Mutations of a minibinder against a bacterial ABM domain-containing protein

A phenylalanine on a β-strand was the most distinctive residue of the site on the target, a bacterial ABM domain-containing protein. The binder was a helical miniprotein of 91 residues. Every structure and outcome described here was predicted by a model, and none was checked by experiment.

Target sequence: MYGLIGKMIAAPGKRDDLIAILLEGIAGMPGCLSYIVAADPADADAIWITEVWDNAASHQASLSLPSVRAAIDRARPIIAGFGDSTVTTPVGGHGL

Starting binder sequence: MSKEVRRIALRLLDEVEKEVKKDPQLEKIFGRNIRGLKSHVRQYGAKTLILNLDIGIDYIKKNFKNVPEKEYRIATKLANALEEIIKRVKQ

At the start, binder residues His40, Asn52 and Ile55 surrounded that phenylalanine, target Phe82, while binder Asn33 hydrogen-bonded to its backbone. The binder's helix 2 followed the target strand toward Val87, and helix 3 met the target's helices around His59, Ile72 and Arg76. Each mutant was made from and compared with the current lead, initially this starting design. Mutations always refer to the binder.

1. R32K+D54F altered two charged residues. Arg32 in helix 2 had rested against target Ile9 and formed a salt bridge with target Asp43, while Asp54 in helix 3 had paired with target Arg76. Predicted affinity decreased sharply, and the mutant could not be placed reliably on the target. Phenylalanine cannot form a salt bridge and lysine offers fewer hydrogen bonds than arginine, so disrupted charge pairing was a likely cause, though neither mutation was tested alone.

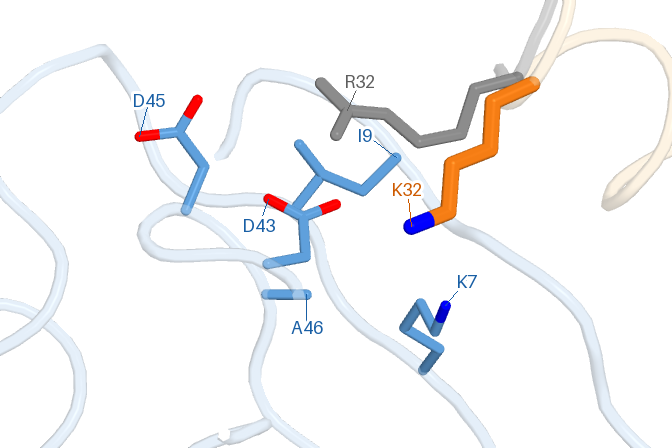
R32K laid onto the earlier pose near target Ile9, Asp43 and Asp45, with the old side chain gray, the new one orange and target residues blue. Throughout, dashed lines are the polar contacts of just the one model drawn; some don't hold up in repeat predictions, and the text doesn't count them.

2. L37Q+T48I combined a change in helix 2, where Leu37 had only grazed target Phe82, with one in helix 3, where Thr48 had leaned on target His59. Computed binding went down. Gln37 still grazed Phe82, and Ile48 reached target Leu63 as well as His59, but binder Lys47 lost Leu63 and binder Asn33 lost its hydrogen bond to Phe82. Either mutation might have shifted the helices.

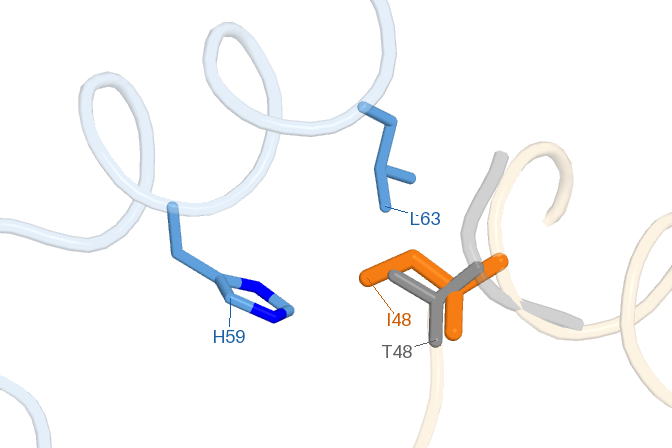
T48I beside target His59 and Leu63.

3. N80D put a negative charge in helix 4, where Asn80 had made no lasting contact with the target. Predicted binding was essentially unchanged. The aspartate also stayed clear of the target, which probably explained why this similarly sized side chain was tolerated. The mutation was not kept.

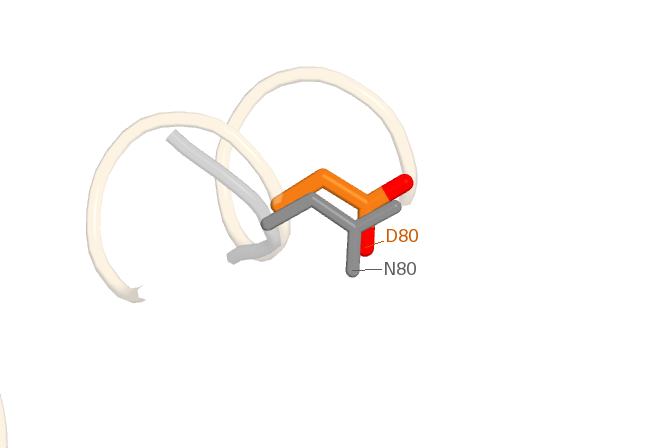
N80D, with no target residue near enough to draw.

4. V5T replaced a valine in helix 1 that had no persistent contact with the target. Computed binding went down steeply, and no dependable arrangement of the complex emerged. Interface contacts did not explain this. Threonine resembles valine in shape but is more polar, so it may have disturbed the binder's own packing.

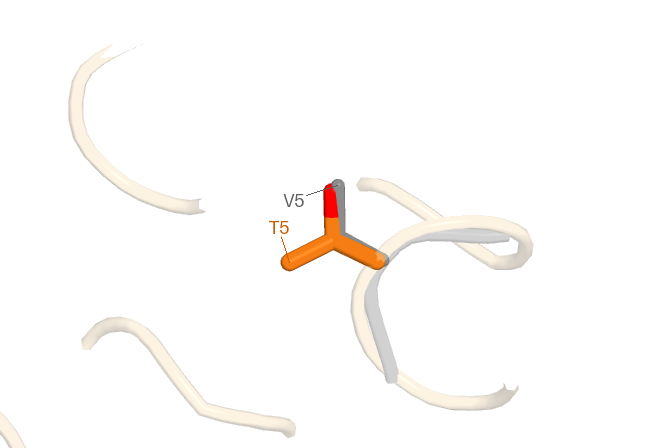
V5T laid onto the earlier pose, with no target residue close by.

5. N52L exchanged the helix 3 asparagine lying against target Phe82 for a hydrophobic residue of similar size. Predicted binding was weaker. Leu52 still met Phe82, but binder Lys47 parted from target Leu63 and binder Tyr59 from target Ala11. Leucine usually suits an aromatic neighbour, yet here it may have changed how helix 3 was seated, at a cost on either side.

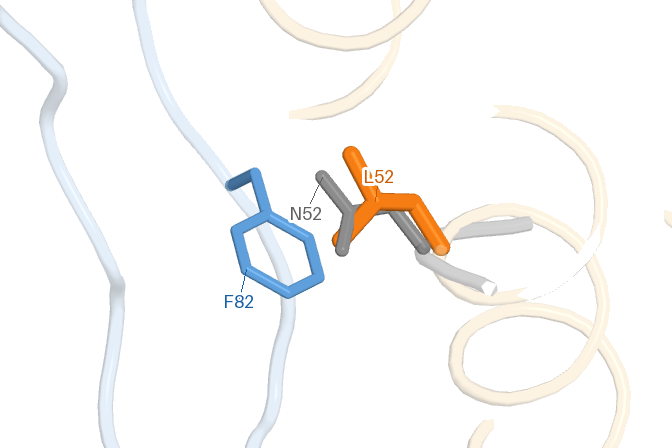
N52L next to target Phe82.

6. L37F introduced an aromatic ring in helix 2, where Leu37 had just brushed target Phe82. Predicted affinity stayed about level, and the current lead was retained. Phe37 made equally marginal contact, although binder Asn33 gained a hydrogen bond to the backbone of target Ala80. The position seemed too peripheral for a larger side chain to add much.

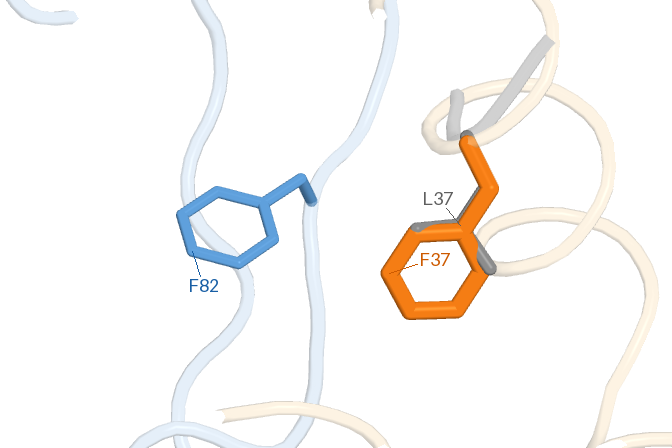
L37F and target Phe82.

7. N33T changed the helix 2 asparagine that had hydrogen-bonded to the backbone of target Phe82. The result was a decrease in predicted affinity. Thr33 only skimmed Phe82 and made no such bond, probably because its hydroxyl could not reach as far as the asparagine amide.

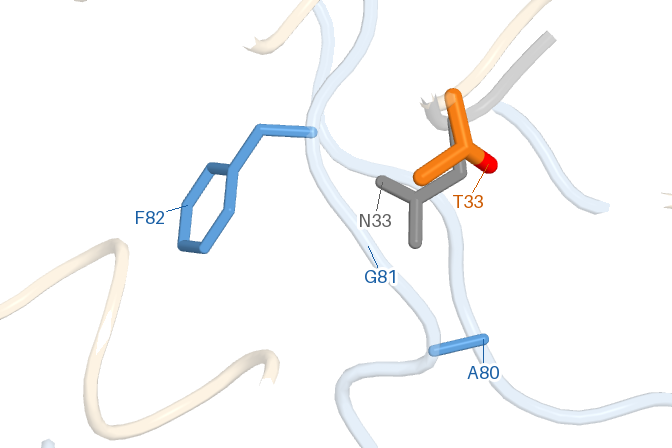
N33T alongside target Ala80, Gly81 and Phe82.

8. N52M placed a long, flexible side chain in helix 3, where Asn52 had contacted target Phe82. Computed binding went down. Met52 kept that contact and binder Gln43 gained a hydrogen bond to the backbone of target Ser85, but binder Asn33 lost its bond to Phe82. As with leucine, a contact elsewhere suffered, suggesting that the compact, polar asparagine fitted this spot better.

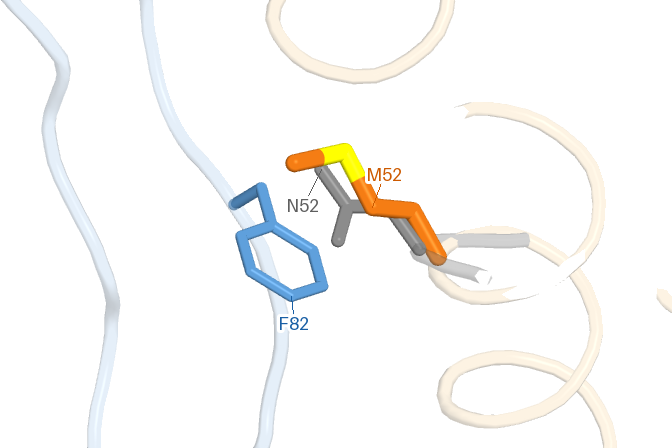
N52M against target Phe82.

9. T48S removed a methyl group from the helix 3 threonine that had rested on target His59. Predicted binding was much weaker, and the binder's position became uncertain. The methyl may have filled space beside His59 or steadied the binder locally. Isoleucine had retained the branching in mutant 2, but the accompanying L37Q prevented a clean comparison.

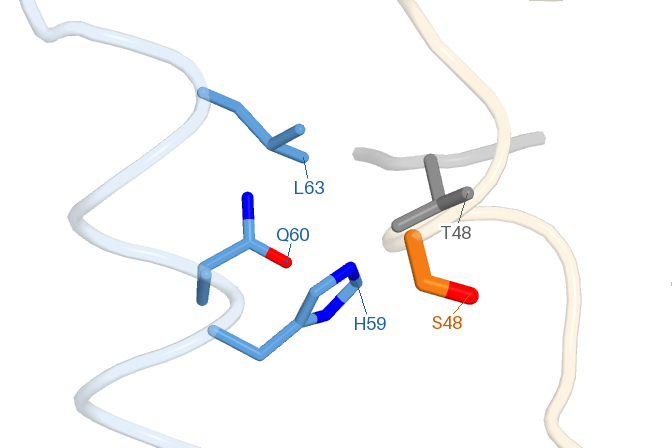
T48S near target His59, Gln60 and Leu63.

10. K47E reversed a charge in helix 3, where Lys47 had lain along target Gln60 and Leu63 and hydrogen-bonded to target Ser64. Computed binding held roughly steady, and the mutation was not carried forward. Glu47 engaged only Gln60, through packing and a hydrogen bond, while binder Arg32 gained a salt bridge with target Asp45. The new interactions may have offset the lost ones, and the uncharged partners of position 47 apparently did not require a positive charge.

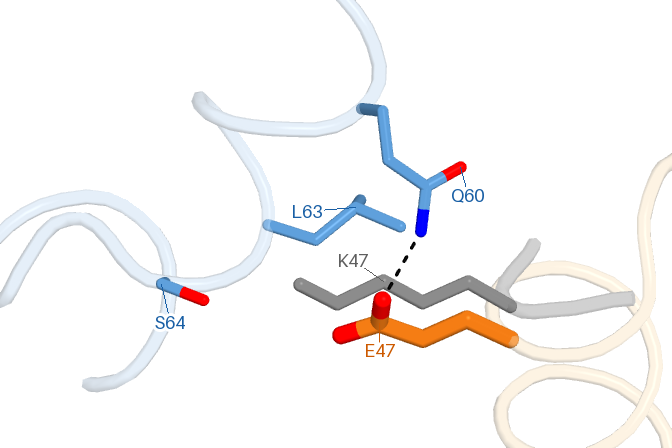
K47E with target Gln60, Leu63 and Ser64.

11. L51T shortened the helix 3 side chain that had nestled against target Ile72. Predicted affinity decreased. Thr51 no longer reached Ile72 and made only glancing contact with target Leu63. Binder Gln43 gained a hydrogen bond to target Thr86, but this apparently did not make up for the lost hydrophobic packing.

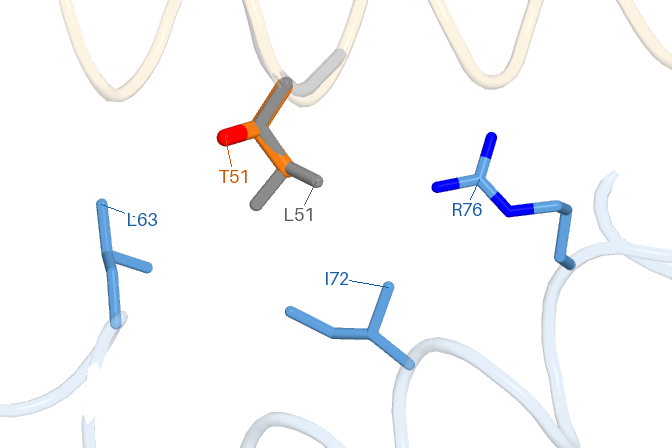
L51T among target Leu63, Ile72 and Arg76.

12. N33S put serine in place of the helix 2 asparagine bonded to the backbone of target Phe82. Predicted binding was weaker than that of the current lead. Like threonine, serine made faint contact with Phe82 and lacked the hydrogen bond. Branched and unbranched hydroxyl residues had now behaved alike, pointing to the reach and geometry of the amide as the useful features.

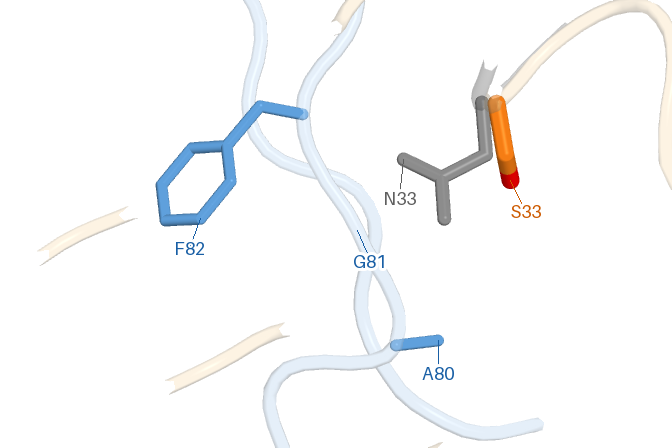
N33S beside target Ala80, Gly81 and Phe82.

13. A9G removed the methyl group of a helix 1 alanine that had no regular contact with the target. Predicted affinity increased, and this mutant became the current lead. Gly9 did not engage the target either, but binder Gln43 gained hydrogen bonds to target Thr86 and the backbone of target Ser85. Glycine usually destabilizes a helix, so the benefit was presumably indirect, perhaps from letting the binder's helices settle differently.

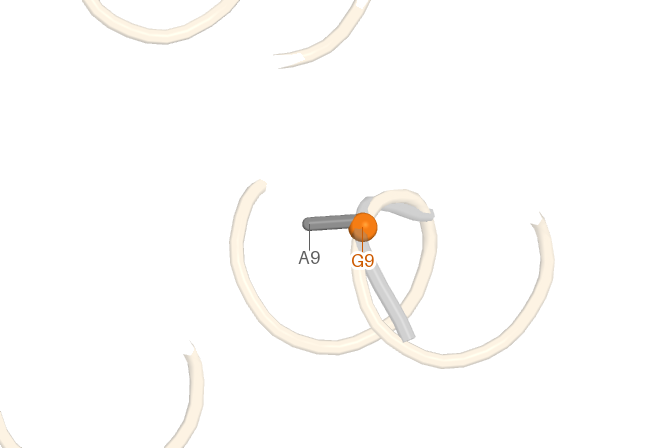
A9G, with no target residue within drawing range.

14. H40Q replaced the helix 2 histidine that had sat against target Phe82. Computed binding went up, and the mutation joined A9G in the current lead. Gln40 preserved the Phe82 contact, binder Tyr44 gained a hydrogen bond to target Ser85, and binder Thr48 recovered a contact with target His59 that had lapsed in the previous lead. A flexible glutamine may have accommodated the phenylalanine more easily than a rigid imidazole ring did.

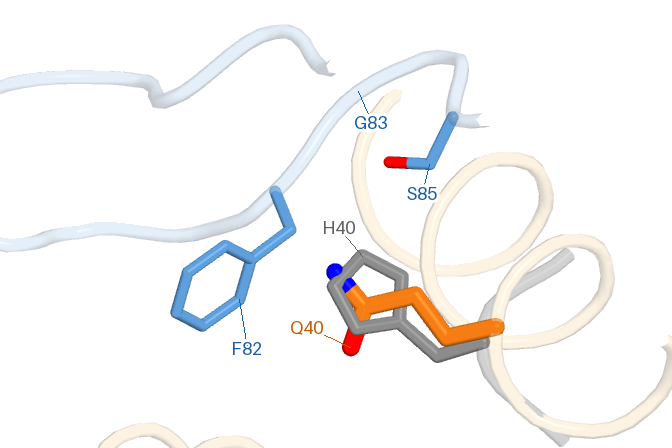
H40Q next to target Phe82, Gly83 and Ser85.

15. I55D+D58Q moved a negative charge along helix 3. Ile55 had touched target Arg76, Ile79 and Phe82, while Asp58 in the current lead had lain against Arg76. Predicted affinity decreased greatly, leaving no trustworthy model of the complex. Burying a carboxylate beside target Ile79 and Phe82 was the likeliest problem, since it would have to shed water, but the contribution of D58Q could not be separated.

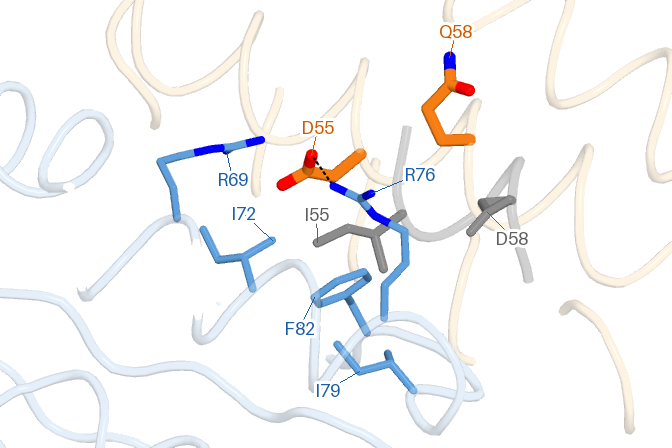
I55D+D58Q near target Ile72, Arg76, Ile79 and Phe82.

16. G45S+G56A replaced two glycines, one in the loop before helix 3 and one within that helix, neither in sustained contact with the target. Predicted binding was stronger, and both mutations entered the current lead. Ser45 and Ala56 made no lasting target contacts either, so the interface offered no explanation. Alanine may have stabilized the helix or serine restrained the loop, but neither could be credited individually.

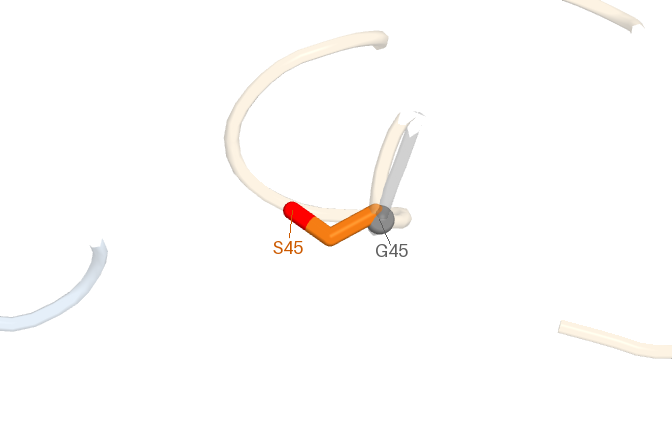
G45S, with no target residue close enough to show.

17. Q40H+A56G restored two starting residues while retaining Gly9 and Ser45. Gln40 in helix 2 had contacted target Phe82, whereas Ala56 in helix 3 had no regular target partner. Computed binding went down. His40 still met Phe82, and Gly56 remained out of contact. The result agreed with the earlier benefit of glutamine at position 40, but left open whether Ala56 helped on its own.

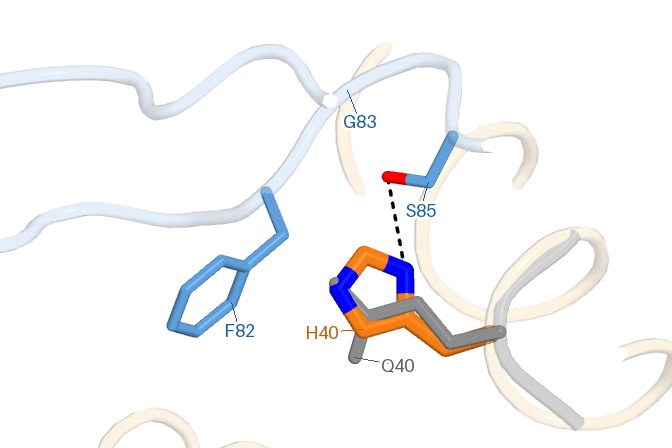
Q40H alongside target Phe82, Gly83 and Ser85.

18. G36L added a side chain in helix 2, where Gly36 had lightly brushed target Phe82, Gly83 and Asp84. Predicted binding was far weaker, and the model found no convincing placement for the binder. The helix probably passed so close to the target strand here that leucine had no room. Sparse contact did not necessarily mean that there was space to fill.

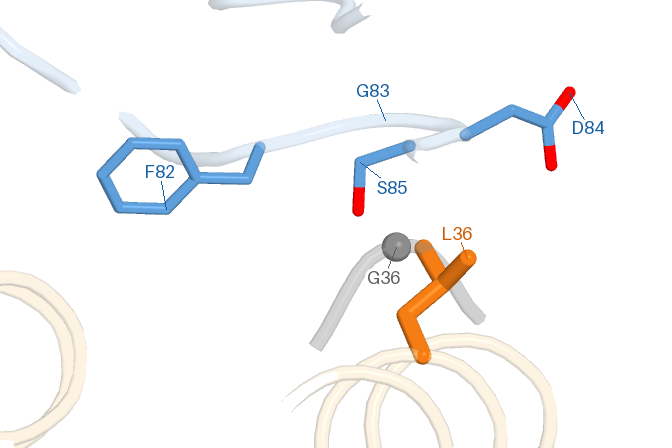
G36L with target Phe82, Gly83, Asp84 and Ser85.

19. Y59I substituted an aliphatic residue for the helix 3 tyrosine that had spanned target Ala11, Ile79 and Ala80. A large decrease in predicted affinity followed. Ile59 retained Ile79 and Ala80 but lost Ala11, and binder Asn33 lost contact with target Gly81. Binder Asp58 traded packing against target Arg76 for a salt bridge, and binder Lys62 gained a hydrogen bond to the backbone of target Pro77. These polar additions apparently could not replace the reach and broad surface of the aromatic ring.

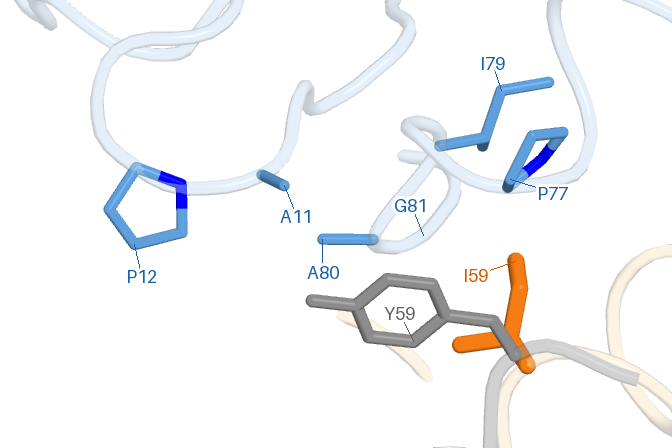
Y59I among target Ala11, Pro77, Ile79 and Ala80.

The best design overall was mutant 16, which carried A9G+H40Q+G45S+G56A. Its predicted binding was far stronger than that of the starting design, and its interface was modelled with confidence.

Final binder sequence: MSKEVRRIGLRLLDEVEKEVKKDPQLEKIFGRNIRGLKSQVRQYSAKTLILNLDIAIDYIKKNFKNVPEKEYRIATKLANALEEIIKRVKQ

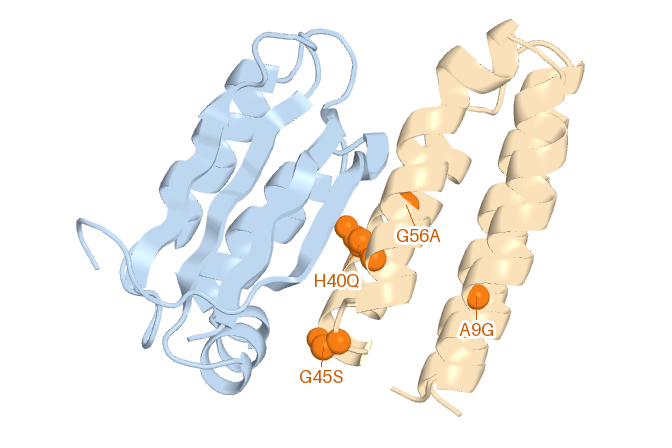
The whole final complex, with the target pale blue, the binder pale orange and side chains that differ from the start as orange spheres.

For this target, the predictions favored a close fit around Phe82 and its strand, built largely from amide side chains. On the binder, that meant asparagine at 33 to bond to the backbone, glutamine at 40 and asparagine at 52 beside the phenylalanine, and glycine at 36, probably for clearance. Binder Ser39, Gln43 and Tyr44 continued the interface along target Ser85 to Val87, though they were never varied. Away from the interface, valine at 5, glycine at 9 and the Ser45 and Ala56 pair were favored, possibly through the binder's own fold.

Along helix 3, the predictions favored threonine at 48 against target His59, leucine at 51 against target Ile72, and a large aromatic residue at 59 reaching target Ala11. Paired mutations gave less direct support for a hydrophobic residue at 55 and for salt bridges from binder Arg32 to target Asp43 and from binder Asp54 to target Arg76. Binder positions 37, 47 and 80 each tolerated a substitution. The changes to avoid, as modelled, were bulk at 36, short hydroxyl residues at 33, hydrophobic replacements at 52, smaller side chains at 48, 51 or 59, and probably a charge at 55.